Recognizing a mixed polar and nonpolar surface on archaeal eL30

A surface that mixes nonpolar side chains with exposed backbone and charged groups poses a double problem: a binder must cover the greasy parts while compensating the polar ones for the water it displaces. Such a site lies on the archaeal large ribosomal subunit protein eL30, approached here by a helical minibinder of 64 residues. All structures are predicted, and every verdict on binding is computed from their interfaces rather than measured.

Target sequence: MDMNRSLRQVVQTGEVHFGVRQAKKALKARTAQLIVVPENIPDEILDGIRDISKVPLVRFAGSNFELGTVCGKPFSVSALTIIEAGESDILDSIG

Starting binder: MSFAELLKRFEKAEDKEEKRELRARLRVAAEATKGSDDPEIKREREQYAFIEIEAIAEERQEAQ

Predicted structure:
């Protein structure tokens, strides 16, 4: 799996939310299938996400700025929530 | 109120106005601790920096 390609595809063809607040919201609503977090996420913030549900969480090998760039956004992405994968194979990362 | 307590309250707050007020107080605490060698303060400052970057990103996203 090419993670950067999979991320670009899920943003372009699937349904995603950006930010920690949106991730927590989707987890509470039980609509999230996967959470992607940047390598530089502080432990306390990561723990706050993990405490909400057992939804799989994967770490992106880069900063929140790099995750934003990979997603094609002009802003940093502190958490990426996958609601629907679309054409992306991103959900294969949790198999 | 300590830096750690402000950070904890910020993480628990759901109201946008409350979060904005807590960020203002966090900014004051971050300025007051600038240059600290205390490892706990350094970790708290890193957590605050991440929070500010997300707040800026949220604003930019809303402008999209």
């Amino acid at each position: 799996m090419d993670m950067n390609r999979s991320l670009r595809q899920v943003v372009q063809t699937g349904e995603v939310h950006f930010g920690v607040r949106q991730a927590k919201k989707a987890l509470k609503a039980r609509t999230a299938q996967l959470i992607v977090v940047p390598e530089n996420i502080p432990d306390e913030i990561l723990d706050g996400i993990r405490d909400i549900s057992k939804v799989p969480l994967v770490r992106f090998a880069g900063s929140n700025f790099e995750l934003g760039t990979v997603c094609g956004k002009p802003f940093s992405v502190s958490a990426l929530t996958i609601i629907e994968a679309g054409e992306s194979d991103i959900l294969d990362s949790i198999g | 109120m300590s830096f750690a307590e402000l950070l904890k309250r910020f993480e628990k707050a759901e109201d946008k106005e409350e979060k904005r007020e807590l960020r203002a107080r966090l900014r004051v605490a971050a300025e007051a601790t600038k240059g600290s060698d205390d490892p706990e303060i350094k970790r708290e400052r890193e957590q605050y920096a991440f929070i500010e970057i997300e707040a800026i990103a949220e604003e930019r996203q809303e402008a999209q």

The binder's third helix supplies most of the starting contacts, running from target P42 and I45 past V20 to F75. Its first helix and the following loop reach target K24 and K28. Each design modifies the running best, initially this starting binder.

The first design makes the substitution F50→N in the third helix, where the phenyl ring lies among target P38, N40, I41, P42, I45, N64 and S78. When it is applied, predicted contact with the target weakens greatly. No reliable bound arrangement emerges, probably because a small polar amide cannot replace the ring's broad nonpolar surface.

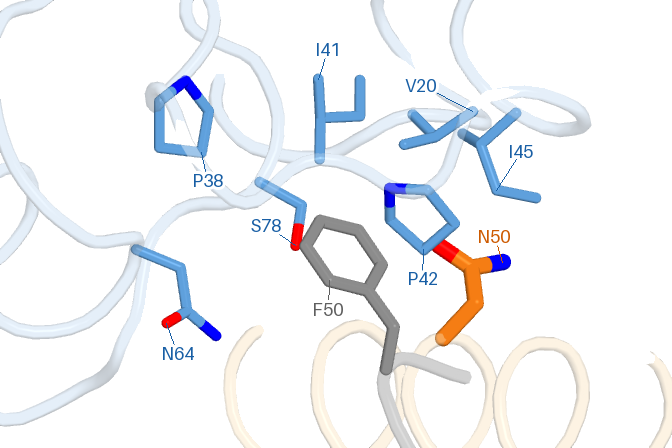
F50→N, with the old side chain gray, the new one orange, and target residues including P38, P42 and I45 blue. Here and below, any dashes link polar atoms that lie close in one sampled model; some don't hold up in repeat predictions, and the text doesn't count them.

In I51→E/E54→D, the original isoleucine grazes target I45, while the original glutamate hydrogen-bonds to the backbone of target V20 and rests against V20 and S78. This variant's predicted engagement fades sharply, and its placement becomes uncertain. A charge beside nonpolar target I45 may be costly, although the effect of shortening the acid cannot be separated here.

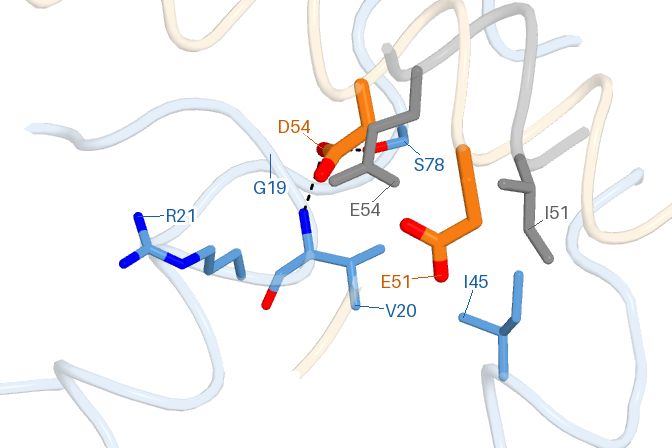
I51→E/E54→D beside target V20, I45 and S78.

E54→P/E58→I replaces the same glutamate along with another that forms a salt bridge to target R21. Assuming the binder acquires both, the complex is expected to be far less stable. No dependable docking remains. Proline may distort the third helix, and neither new side chain can reproduce the polar contacts.

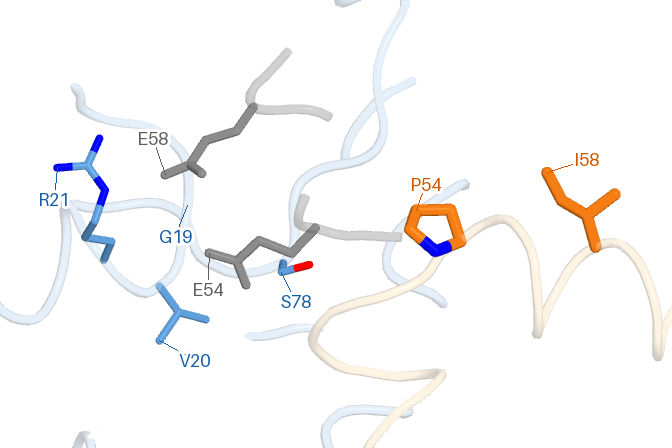
E54→P/E58→I, overlaid on the earlier pose, near target V20, R21 and S78.

I53→A trims a third-helix side chain that leans on target F65. With this substitution in the binder, predicted affinity rises, and the design becomes the running best. The backbone of binder A53 hydrogen-bonds to target S76, and binder E54 gains a hydrogen bond to target S78, although binder Q47 leaves target I45. The smaller residue plausibly lets the helix settle closer.

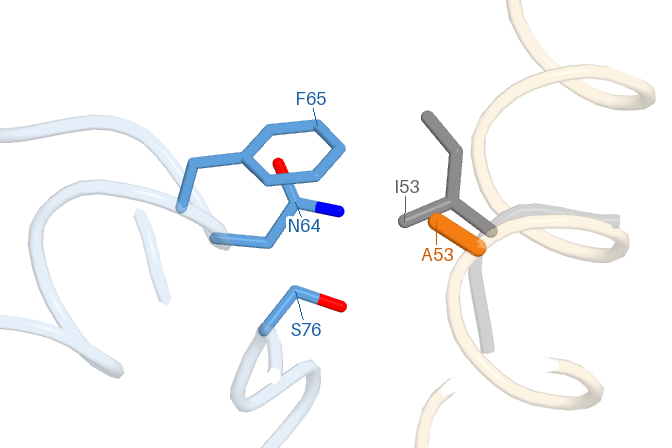
I53→A beside target N64, F65 and S76.

F50→N/E54→L exchanges the ring lying against target P42 and its neighbours, plus the glutamate now bonded to target S78 and the backbone of V20 and R21. In essence, the pair pushes predicted binding steeply downward. The binder has no trustworthy placement, but asparagine alone already has that effect, so the leucine's share is unknown.

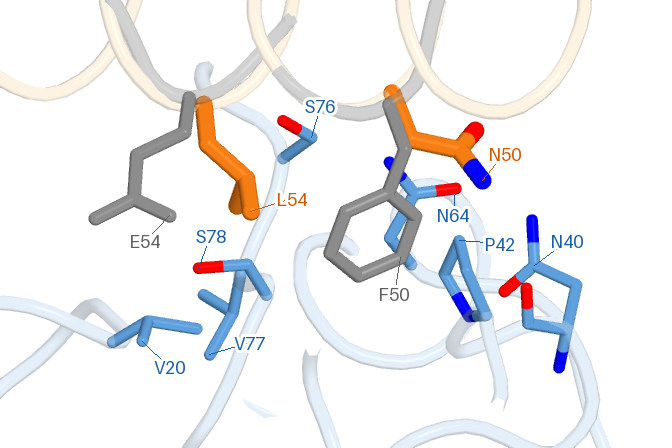
F50→N/E54→L, overlaid on the earlier pose, near target V20, P42 and S78.

E58→Q turns the acid paired with target R21 into an amide of similar size. Introduce it, and the result is a decline in modelled binding. The glutamine finds no lasting partner, which suggests that charge is what holds this side chain to the arginine.

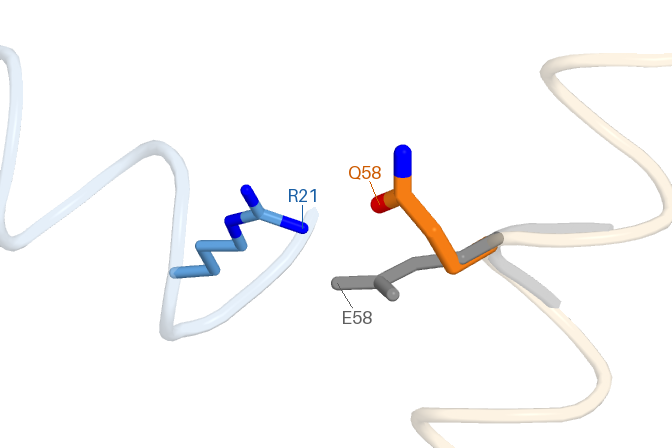
E58→Q beside target R21.

A53→G/E54→D shortens both the alanine bonded to target S76 and the glutamate bonded to target V20, R21 and S78. When the pair is applied, contact with the target is predicted to weaken greatly. Glycine only skims target F75 and S76, while aspartate keeps the bonds to V20 and S78. Binder Q61 loses target F75, though binder E11 and A13 gain backbone hydrogen bonds with target R21. Glycine's flexibility may loosen the helix, but neither substitution is isolated.

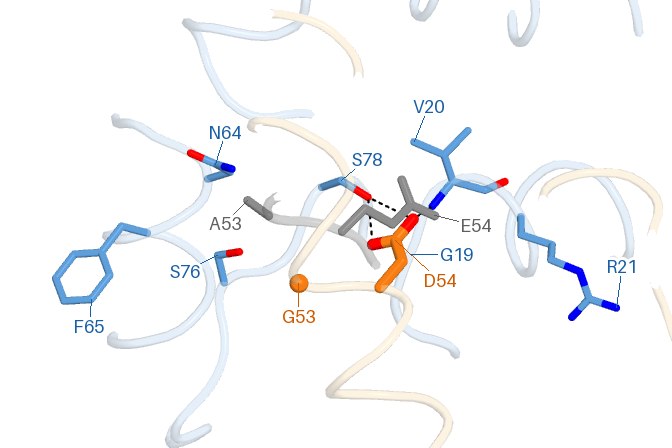
A53→G/E54→D among target V20, F65, S76 and S78.

E11→I/Q47→I/Y48→F/A55→G alters a first-helix glutamate paired with target K24, a glutamine touching target P42, and two third-helix residues without regular partners. The variant's predicted engagement remains about steady, and it is not carried forward. Binder I11 meets target E44 and I45, I47 still covers target P42, and the other two stay unengaged. New nonpolar contact may offset the lost salt bridge.

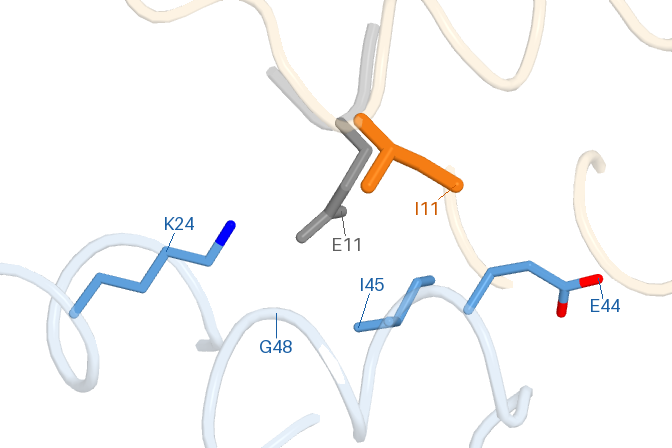
E11→I near target K24, E44, I45 and G48.

K8→G/Q47→G/E54→Q/E58→D changes an unengaged first-helix lysine, the glutamine on target P42, and the two acids facing target V20 and R21. With these in the binder, computed affinity roughly holds, and the running best stays. Binder Q54 bonds to target S78 but loses the backbone bonds, while G8, G47 and D58 merely brush the target. Binder L7 gains contact with target E44, and binder E11 with target G48 and, through a backbone hydrogen bond, K24. These first-helix gains may balance the losses.

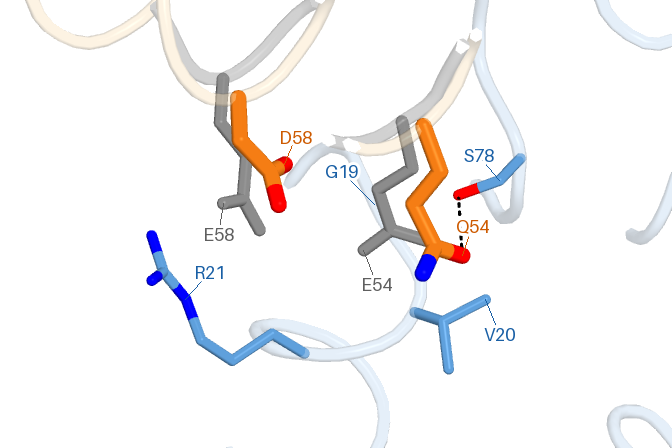
E54→Q/E58→D beside target V20, R21 and S78.

D15→E lengthens a binder loop residue that has no persistent contact with the target. Essentially, it moves predicted binding nowhere and is set aside. The glutamate is equally unengaged and carries the same charge, so the target probably sees little difference.

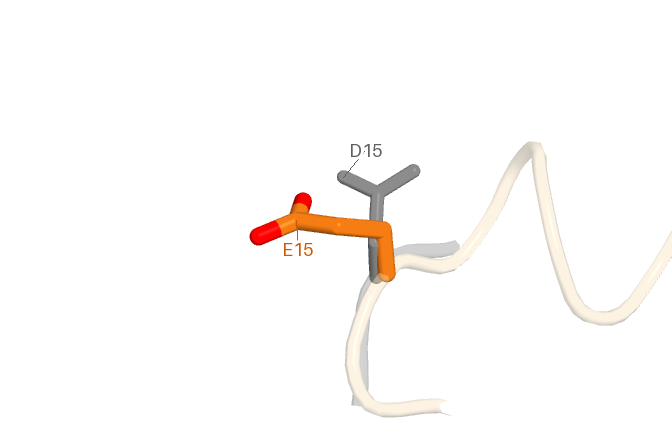
D15→E, with no target residue near enough to draw.

E14→D/Q47→M/F50→Y/A57→M involves the loop acid paired with target K28, the glutamine and ring flanking target P42, and an alanine against target F75. Introduce all four, and what follows is a decline in predicted binding. Binder M47 adds target E44 and I45, binder M57 adds target F18 and G19, and the tyrosine keeps the ring contacts while bonding to the backbone of target S78. Binder D14 loses the salt bridge. The mostly richer contacts do not explain the decline, though the added bulk may fit poorly.

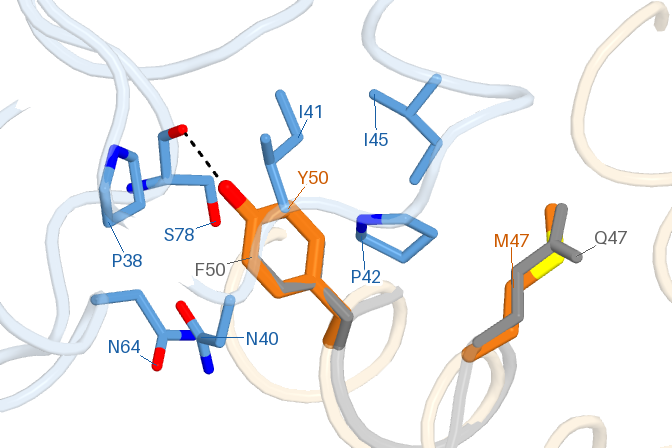
Q47→M/F50→Y among target P38, P42, I45 and S78.

E14→D/E54→D removes a methylene from each of two acids, one paired with target K28 and the other bonded to target V20, R21 and S78. When this is applied, modelled contact with the target strengthens, giving a new running best. Binder D14 has no stable partner here, and D54 retains the backbone bond to target V20 and contact with S78. The contacts offer no clear cause, though shorter side chains may cost less to immobilize. The earlier setbacks involving E54→D therefore probably depend on the substitutions around it.

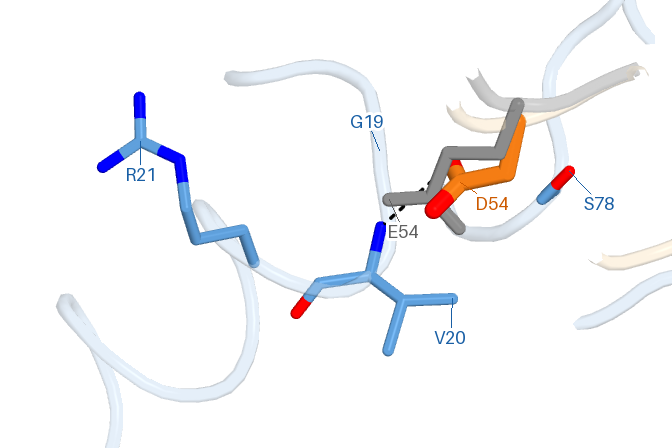
E54→D beside target G19, V20, R21 and S78.

E11→V/A57→S replaces the glutamate that pairs with target K24 and touches I45, and the alanine against target F75. This variant's predicted engagement intensifies, and both substitutions are carried forward. Valine lies against target E44 and I45 and makes a backbone hydrogen bond with K24. Serine keeps target F75 and bonds to both backbone and side chain of S76, which binder A53 releases. Binder L7 and I51 gain target E44 and I45, respectively, while binder K19 nears target K24. Nonpolar burial, the well-placed hydroxyl or both could be responsible.

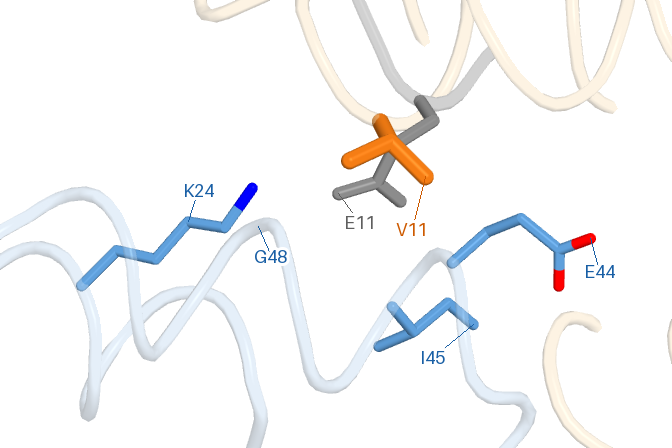
E11→V near target K24, E44, I45 and G48.

T33→V swaps a hydroxyl for a methyl at a second-helix position with no regular target partner. Assuming the binder acquires it, the complex is predicted to be less stable. Valine also stays clear of the target, so the contacts give no explanation; an effect on the binder's own fold is possible.

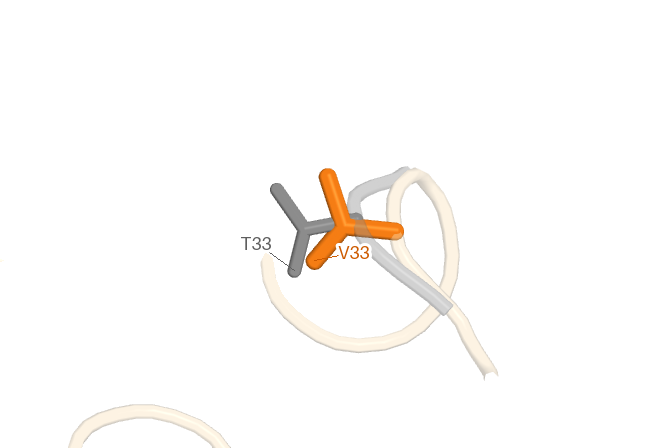
T33→V, with no target residue within drawing range.

E21→R reverses a charge on the binder's second helix, again at a position without lasting target contact. With it in place, expected affinity holds, and the running best is unchanged. The arginine finds no partner either, presumably lying too far from the target to matter.

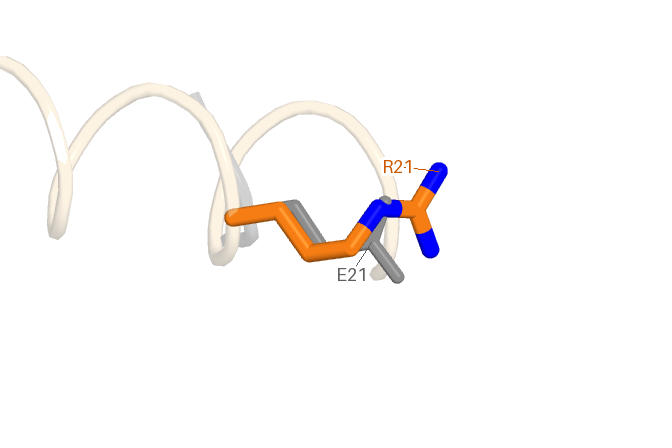
Binder E21→R, with no target residue close enough to show.

D54→L/E58→Y/R60→F/Q61→Y replaces four polar residues of the third helix. Binder E58 pairs with target R21, and the others bond to the backbone of target V20, P74 and F18, respectively. Overall, the set drives predicted binding far downward. The binder shifts: leucine only grazes target I45 and S78, binder Y58 and F60 are unengaged, and Y61 meets target R21. New contacts form around target N40, P42 and E44, but links to K24 and K28 disappear, including a salt bridge that binder D14 makes in the running best. The polar groups probably help fix the helix in register.

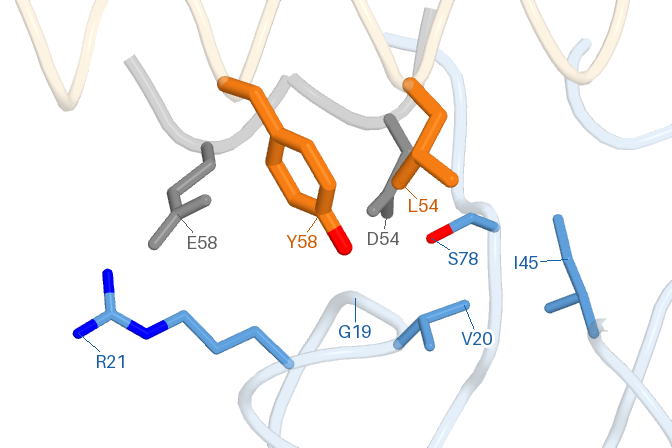
D54→L/E58→Y near target V20, R21, I45 and S78.

R25→Q/A55→G alters residues in the second and third helices, neither in sustained contact with the target. Introduce them, and the result is a large decline in computed binding. Both remain unengaged, yet binder L7 and V11 lose target E44, and binder K16 moves away from target R21. A disturbed helical bundle is plausible. A55→G appears earlier in a neutral design, so the cause may be R25→Q, the combination or the changed background.

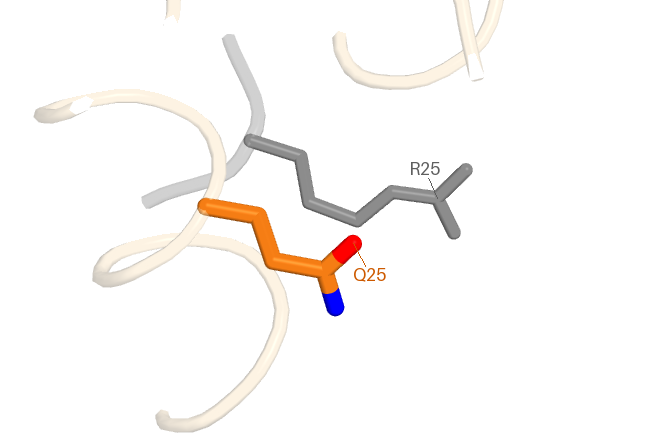
R25→Q, with no target residue near enough to draw.

K19→T/S36→D/Q47→I/R60→I changes a second-helix lysine near target K24, an unengaged loop serine, a glutamine touching target P42 and bonded to E44, and an arginine that lies on target P74 and F75 and bonds to the P74 backbone. When these are applied, contact with the target is predicted to strengthen, and all four are kept. The isoleucines cover target P42 and F75, while binder T19 and D36 have no regular partners. Binder V11 loses target E44, and binder Q61 its bond to target F18. Relief of lysine–lysine repulsion and nonpolar burial may outweigh the losses, but no single substitution can be credited.

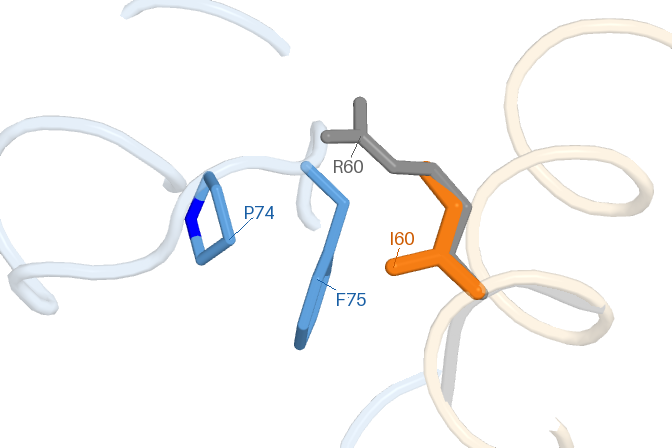
R60→I beside target P74 and F75.

This design is the best overall, with predicted binding far better than at the start. It carries E11→V/E14→D/K19→T/S36→D/Q47→I/I53→A/E54→D/A57→S/R60→I. In its confidently modelled interface, binder D14, R43 and E58 form salt bridges with target K28, E44 and R21, respectively.

Final binder: MSFAELLKRFVKADDKEETRELRARLRVAAEATKGDDDPEIKREREIYAFIEADAISEEIQEAQ

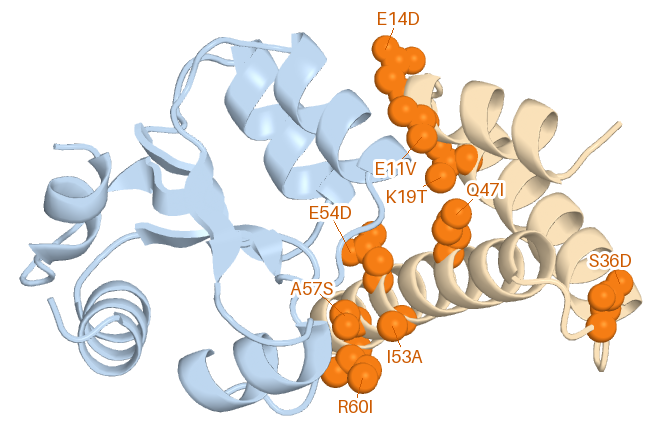
The whole final complex, with the target pale blue, the binder pale orange, and side chains that differ from the start as orange spheres.

Against this target, the predictions favor a third helix that sets phenylalanine at binder position 50 into the patch around target P38, P42 and I45, followed by compact residues where the chains come close. These are alanine at 53, a hydrogen-bond acceptor at 54 facing the backbone of target V20, and serine at 57 facing target S76. Aspartate fills position 54 in the best design, though glutamate and glutamine are also accommodated. Glutamate at 58 complements target R21. Around this core, branched nonpolar residues at binder positions 11, 47, 51 and 60 cover target I45, P42 and F75, although their support, like that for D54 and S57, comes only from combined substitutions.

The predictions disfavor a small polar residue at binder position 50 and simple neutralization of 58. They also disfavor combinations that put leucine or proline at 54, an acid at 51, glycine at 53, or extra bulk at 47, 50 and 57 together. Finally, they favor keeping binder T33 and the R25 and A55 pair, which appear to support the interface without being part of it.